# Designing a minibinder against thioredoxin H-type

A tryptophan in a loop, just ahead of a cysteine and the start of a helix, is the landmark of this site on thioredoxin H-type from Entomobryomorpha. The binder is a helical protein of 91 residues. All structures and outcomes here are a model's predictions, and none has been measured.

Target sequence: MPINVVYNRPHFDKQLEEAGGRLVVIEFTAQWCNASATSLKKVSDLAANNPDVAFIKIDAEKNRDVSDLYNVNALPTFVFLKAGVQVDRMDYSLPSELEQKVNKYK

Starting binder: SPERERELRAALLATLDSPQQKAFIAEARKYVRSGKGQRLLNEALDEIKEVVEKFLAIPNFDEDVYFRALNAINQIKAKYLEKLRALAAAE

In silico complex, binder last:
Amino acid sequence: MPINVVYNRPHFDKQLEEAGGRLVVIEFTAQWCNASATSLKKVSDLAANNPDVAFIKIDAEKNRDVSDLYNVNALPTFVFLKAGVQVDRMDYSLPSELEQKVNKYK
Amino acid sequence: SPERERELRAALLATLDSPQQKAFIAEARKYVRSGKGQRLLNEALDEIKEVVEKFLAIPNFDEDVYFRALNAINQIKAKYLEKLRALAAAE
Repeated sequence: MPINVVYNRPHFDKQLEEAGGRLVVIEFTAQWCNASATSLKKVSDLAANNPDVAFIKIDAEKNRDVSDLYNVNALPTFVFLKAGVQVDRMDYSLPSELEQKVNKYK
Repeated sequence: SPERERELRAALLATLDSPQQKAFIAEARKYVRSGKGQRLLNEALDEIKEVVEKFLAIPNFDEDVYFRALNAINQIKAKYLEKLRALAAAE
């Protein structure tokens, strides 16, 4: 799968390190999040069409150390990183806007 | 298209019985320790139903409107989980 599902802080850190200078798109979600379930196809297609972008998905409630680091207060939240620095974010899910931001920063 | 609009409205209505709704209820129930907690959970479910009904009334219901409704539902879920956790911690 082109989306990297991470389970804990060390796994998250490893995925960031492996992304290098690529755009990283982190989706913070939870099991109760309809928007994440509904957008799965679109996000998967984006990842497949953009192999030079690293897509990470993480459960925000099971990984509070990571979600607090990025001040995640709404779900889903998408954080856009380049070289470890946040360049943008979406505290909601709108697939059209997600696609536009991926194209902008990749 | 009228067919896509009907699909999106049906999909929004279906969220009330979705696995994600069941997961919300299961997560919320972990923090229900009292009648106050149960009333708070019932309020959450009522508010979710109300916001679904409000969005279903919007004309020209497209994918943007659909996702805005889903985001509003998630905001309600997050709000009430925070309230329930705070109540349980105080109890």

The binder meets the target mainly through helices 2 and 4. Each trial makes its replacements in the parent sequence, the best design up to that point, and is compared with it.

## Trial 1: A78F

Binder A78, in helix 4, only grazes target W32. Does A78F make a better binder than the parent sequence?

Yes, it is predicted to be better, and A78F is carried forward. The new ring lies against target W32, N73, A74 and L75. It probably fills space between the tryptophan and the neighbouring loop that alanine leaves empty.

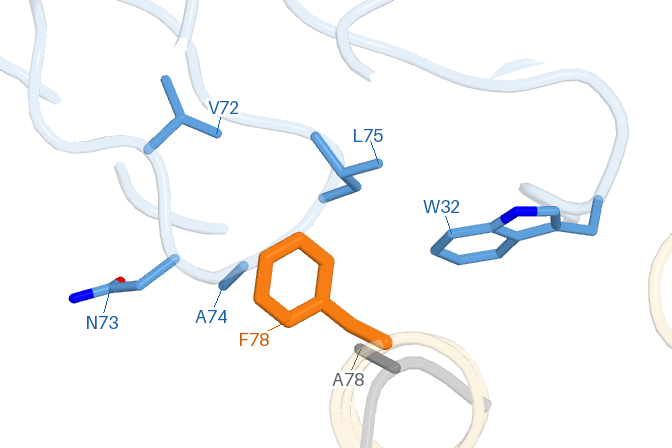
A78F beside target W32, N73, A74 and L75, with the old side chain gray, the new one orange and target residues blue. In every panel, a dashed line is a polar contact in that particular model; some don't hold up in repeat predictions, and the text doesn't count them.

## Trial 2: N71W+K77N

In helix 4, binder N71 touches target Y92 and S93 and hydrogen-bonds to the S93 backbone. Binder K77 rests on target W32, bonding to its backbone and to N34. What does N71W+K77N do to target engagement?

It probably weakens it, so the parent sequence stays. W71 trades the S93 bond for one to the target's D91 backbone, while N77 still touches W32 but loses lysine's bonds. Either change could be responsible.

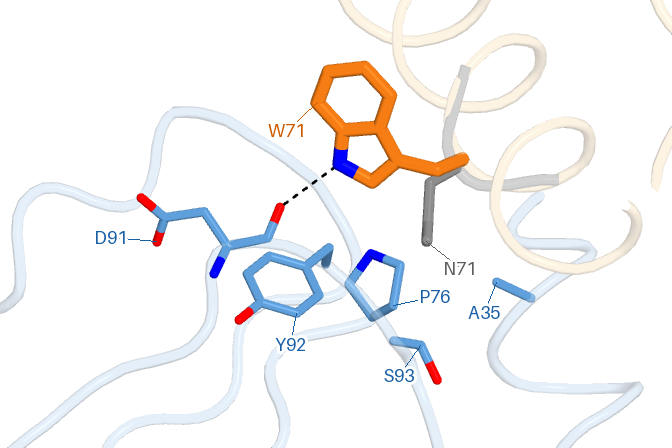
N71W with target D91, Y92 and S93.

## Trial 3: Q20I+N71P

Binder Q20, in helix 2, lies against target W32, C33, N34 and A37 and hydrogen-bonds to N34. Binder N71 holds the target's S93 backbone. Is Q20I+N71P predicted to be the better binder?

No, it is predicted to be worse. I20 loses A37 and cannot make the bond to N34, and P71 has no lasting hold on the target. Proline may also distort helix 4, though the two effects cannot be separated.

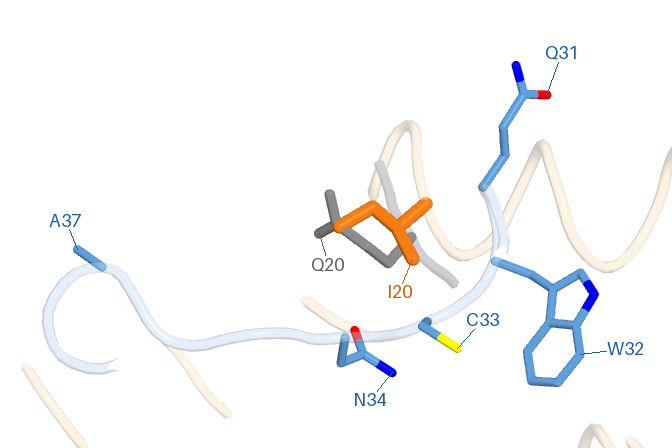
Q20I with target W32, C33, N34 and A37.

## Trial 4: L70W

Binder L70, in helix 4, sits against target N34, A35 and T38. In the model, does L70W tighten or loosen the complex?

It loosens the modelled complex. W70 touches target S36 in place of T38, and binder T15, S18 and Q20 lose interactions with target N34. The large ring probably shifts the fit around the start of the target's helix.

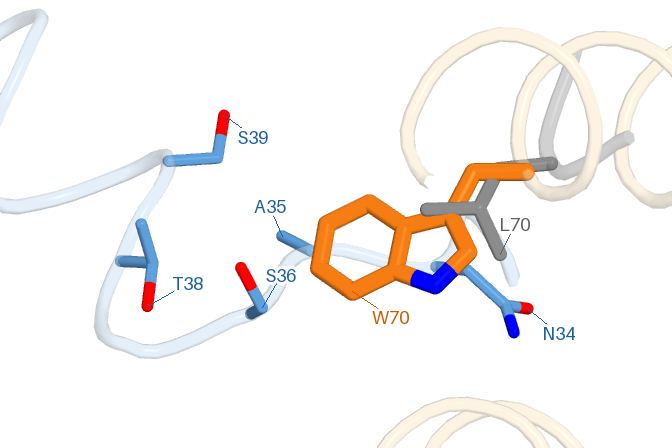
L70W with target N34, A35, S36 and T38.

## Trial 5: F67Y+N71L

Binder F67, in helix 4, covers target T38, S39, S93 and P95, and binder N71 bonds to the S93 backbone. Does F67Y+N71L undermine what the parent sequence does well?

Yes, predicted binding is far worse. Y67 touches target T38, L94 and P95, while L71 merely brushes L75 and D91. A leucine side chain cannot hydrogen-bond, a plausible cost, but this pair alone cannot assign the blame.

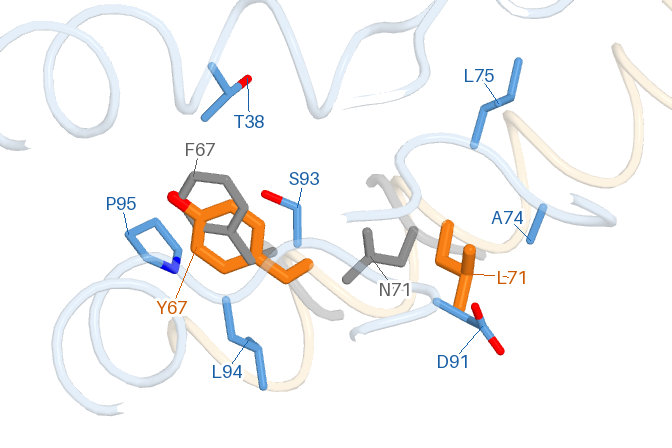
F67Y+N71L with target T38, L75, D91, S93, L94 and P95.

## Trial 6: Q20H

Binder Q20 lines the target from W32 to N34, reaches A37 and bonds to N34. Would Q20H give a better binder?

No, the model expects a poorer one. H20 keeps the same neighbours without the hydrogen bond, and binder N74 loses its bond to the target's L75 backbone. A rigid ring may fit this spot less well than flexible glutamine.

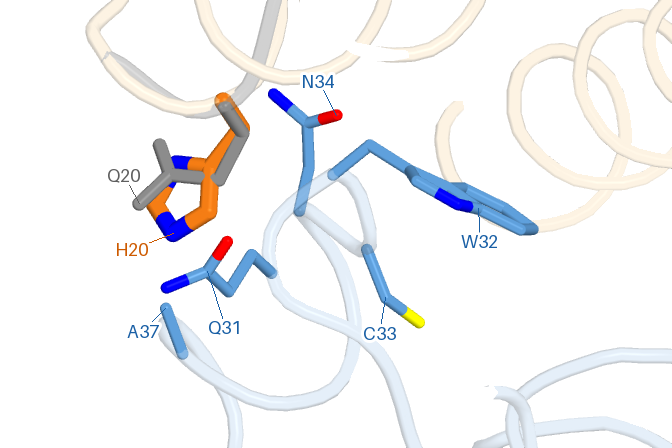
Q20H with target W32, C33, N34 and A37.

## Trial 7: S18H+A23E

Binder S18, in a loop, hydrogen-bonds to target N34, and binder A23, in helix 2, touches target Q31 and W32. How should S18H+A23E affect engagement?

Engagement is probably weaker. E23 keeps alanine's neighbours, but H18 hardly reaches N34, and binder T15 and Q20 lose their hold on it too. Disturbance around N34 or the new charge beside W32 could explain the decline.

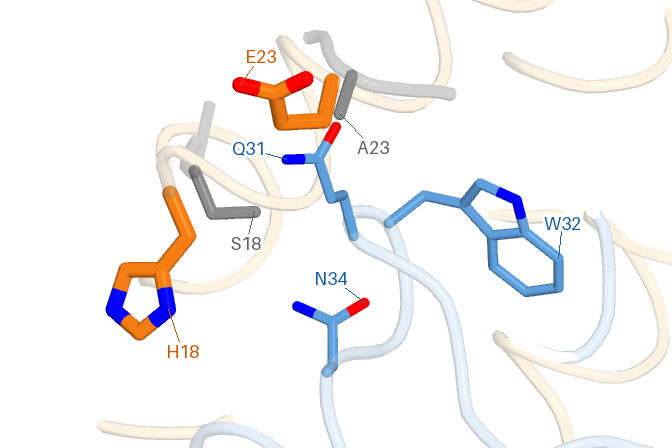
S18H+A23E with target Q31, W32 and N34.

## Trial 8: E27A

Binder E27, in helix 2, lies near target E61, which is also negative. Does the prediction favor E27A over the parent sequence?

No, the two are predicted to be comparable, and E27 stays. A27 removes the like-charge pairing and makes no stable contact of its own. The repulsion apparently costs little, perhaps because water screens it.

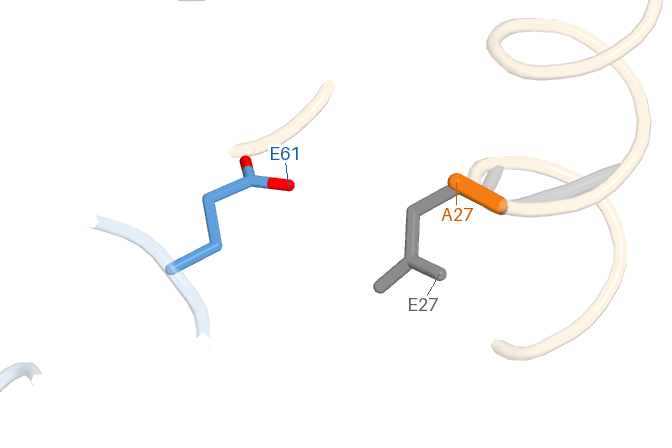
E27A with target E61.

## Trial 9: F67Y

Binder F67 spans target T38, S39, S93 and P95. Does F67Y alone make the modelled complex tighter or looser?

Neither, as predicted binding is about the same, and F67 stays. Y67 keeps those contacts and adds target L94, so the hydroxyl seems to be tolerated. This points to N71L, alone or in combination, as the source of the large drop in trial 5.

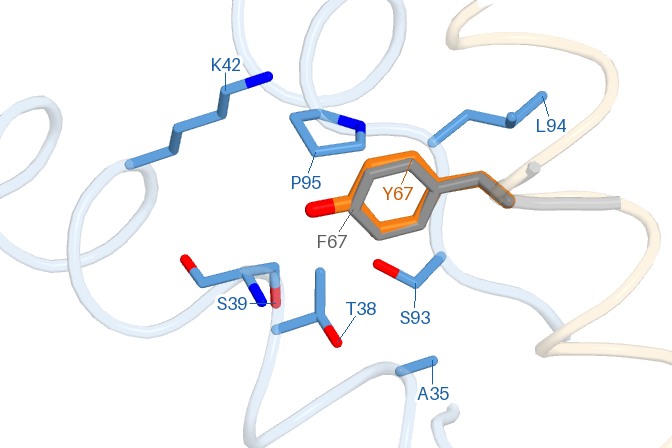
F67Y with target T38, S39, S93, L94 and P95.

## Trial 10: F78Q+L81W

Binder F78 sits between target W32 and the N73 to L75 loop, and binder L81, a helical turn later, also touches W32. Does F78Q+L81W erode the parent sequence's hold?

Yes, the predicted loss is large. Q78 keeps W32 but lets go of the loop, while W81 leaves W32 to hydrogen-bond with target E61. That bond probably cannot make up for the nonpolar packing the pair gives away.

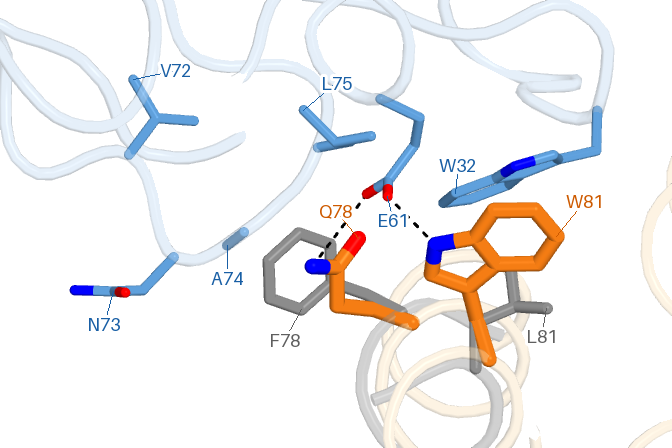
F78Q+L81W with target W32, E61, N73, A74 and L75.

## Trial 11: F67W

Binder F67 bridges the target's helix at T38 and S39 and the stretch holding S93 and P95. Is the F67W version a better binder?

No, the model puts them on par, and F67 stays. W67 also reaches target A35 and L94, but the salt bridge from binder E63 to target K42 goes, as does binder L70's contact with N34. Gains and losses may cancel.

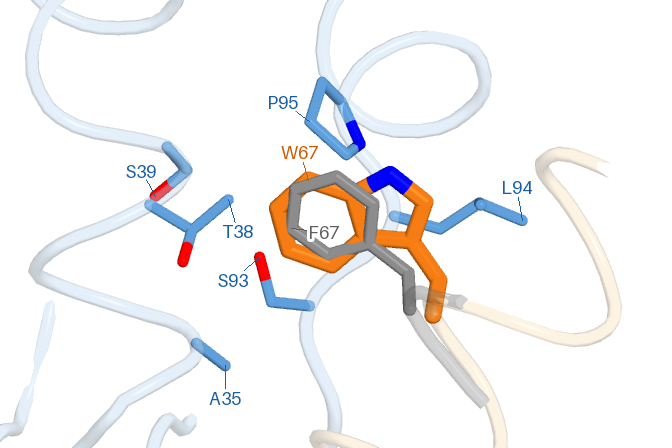
F67W with target A35, T38, S39, S93, L94 and P95.

## Trial 12: Q75R+K77N

Binder Q75, in helix 4, has no consistent partner on the target, while binder K77 touches target W32 and bonds to its backbone and to N34. What follows for engagement from Q75R+K77N?

It is probably stronger, and both replacements are carried forward. R75 just reaches target D91, and N77 rests on W32. Binder N74 exchanges its bond to the target's L75 backbone for bonds to the backbone of W32 and A35, while binder Q20 loses its bond to N34. Attraction to D91 or the repositioned N74 may help, but neither replacement can take the credit alone.

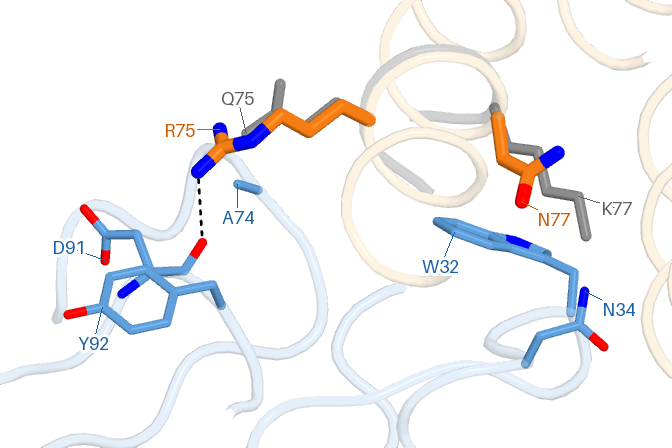
Q75R+K77N with target W32, N34 and D91.

## Trial 13: F24Y+F78H

Binder F24, in helix 2, touches target W32, and binder F78 contacts W32, N73, A74 and L75. Is F24Y+F78H predicted to bind better?

No, it is predicted to bind worse. Y24 stays on W32, but H78 only skims W32 and N73. The smaller, more polar ring may fill the space poorly, although F24Y could contribute.

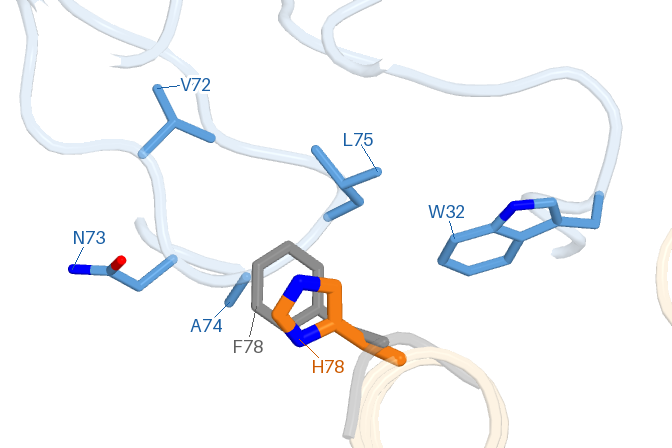
F78H with target W32, N73, A74 and L75.

## Trial 14: L81F+E82P

In helix 4, binder L81 touches target W32 and binder E82 forms a salt bridge with target R64. Does L81F+E82P tighten or loosen the computed complex?

The computed complex loosens. F81 stays against W32, but P82 gives up the salt bridge, and binder N74 comes away from W32. Proline may bend the helix, though the larger ring is not ruled out as a cause.

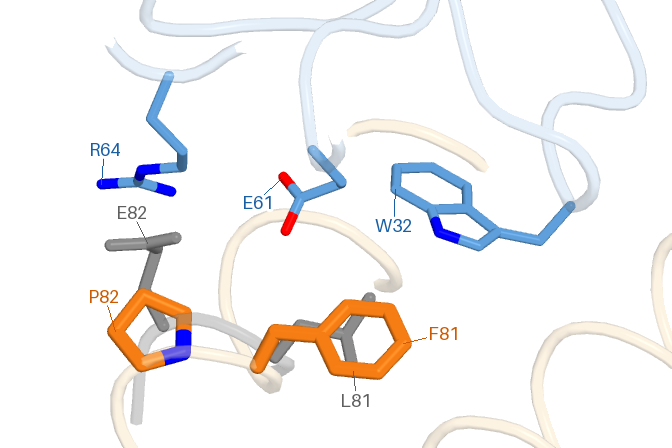
L81F+E82P with target W32, E61 and R64.

## Trial 15: R68K

Binder R68, in helix 4, leans on target L94. Does R68K undercut the parent sequence?

No, it keeps pace in the prediction, and R68 stays. K68 retains the charge but has no regular target contact, while binder F67 regains target S93. The contact with L94 seems dispensable.

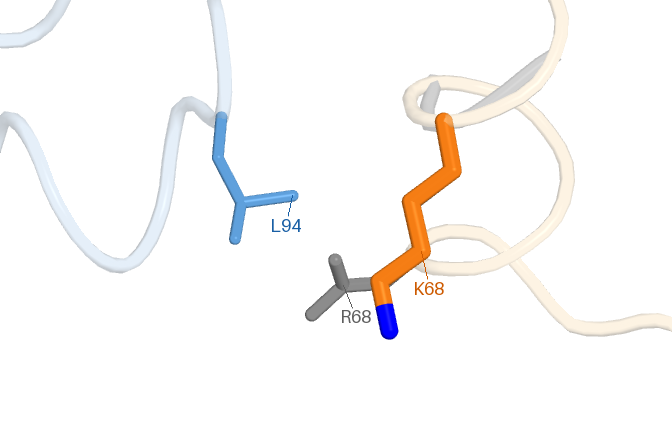
R68K with target L94.

## Trial 16: N71F

Binder N71 touches target Y92 and S93 and bonds to the S93 backbone. Does N71F improve on the parent sequence?

No, it is expected to be a poorer binder. F71 lies against target A74, D91 and Y92 but loses the hydrogen bond. Every variant tried at this position gives up that bond and fares worse, suggesting that the small amide is worth more than added bulk.

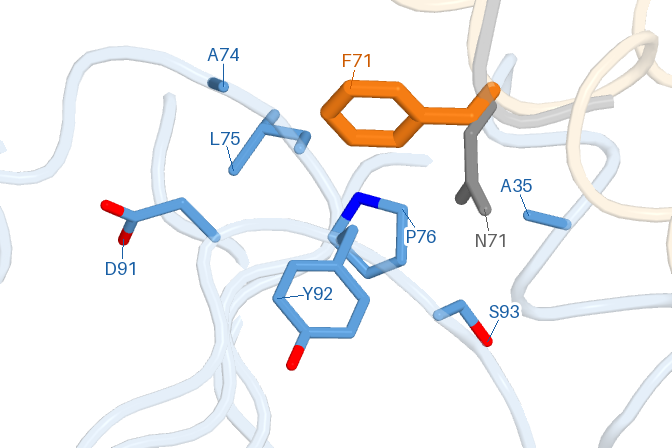
N71F with target A74, D91, Y92 and S93.

## Trial 17: F78A

Binder F78 contacts target W32, N73, A74 and L75. What consequence does F78A have for engagement?

Engagement is probably far weaker. A78 touches only W32, and binder A23 and N74 lose their contact with that tryptophan. This reversal isolates position 78 and supports the inference that phenylalanine ties W32 to the adjacent loop, which glutamine and histidine also fail to do well.

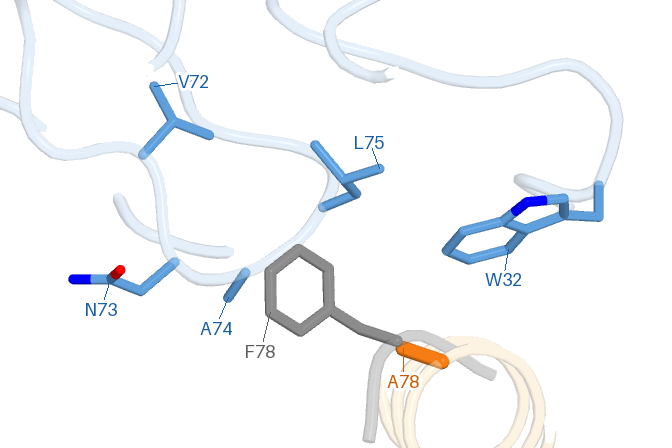
F78A with target W32, N73, A74 and L75.

## Trial 18: N74D

Binder N74, in helix 4, touches target W32 and C33 and bonds to the backbone of W32 and A35. Is N74D predicted to be the better binder?

Yes, it is predicted to be better, and it is kept. D74 touches target C33, N34 and P76, and hydrogen-bonds to the backbone of N34 and A35 and to the N34 side chain. Binder Q21 gains a bond to N34, and binder N77 gains one to the W32 backbone. The first turn of a helix has free backbone NH groups and a partial positive charge, so a carboxylate probably caps it well.

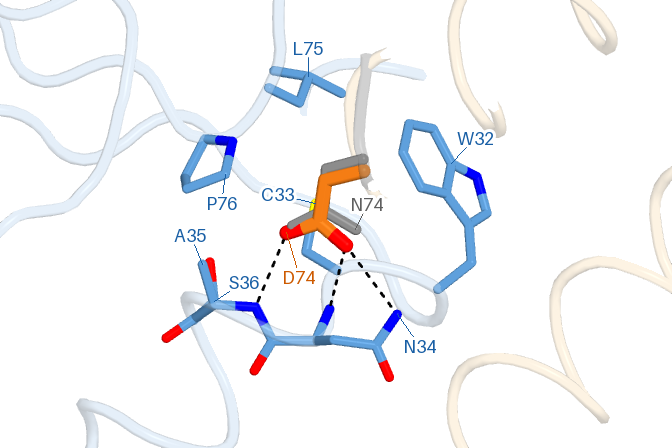
N74D with target C33, N34, A35 and P76.

## What this target wants

The best design carries N74D+Q75R+K77N+A78F. It is predicted to bind far better than the starting binder, with a confidently modelled interface.

Final binder: SPERERELRAALLATLDSPQQKAFIAEARKYVRSGKGQRLLNEALDEIKEVVEKFLAIPNFDEDVYFRALNAIDRINFKYLEKLRALAAAE

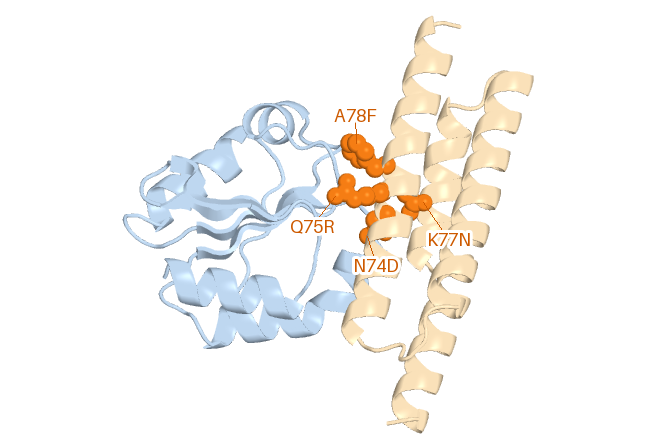
The final complex, with the target pale blue, the binder pale orange and side chains that differ from the start as orange spheres.

The predictions favor nonpolar packing around target W32, above all from phenylalanine at binder position 78, with F24 and L81 alongside. They favor aspartate at binder position 74, facing target N34 and A35, and asparagine at 71, bonding to the target's S93 backbone. Binder R75 and N77 are supported as a pair, and in the final model they bond to the backbone of target D91 and W32, respectively.

Near target N34, the predictions favor keeping binder Q20 and L70, and less certainly S18. Binder position 67 accepts any of the three large aromatic residues, and E27A and R68K make little difference.

They argue against small or polar side chains at binder position 78, bulky or nonpolar ones at 71, tryptophan at 70 and histidine at 20. Proline in helix 4 also looks unfavorable, though it appears only alongside other replacements.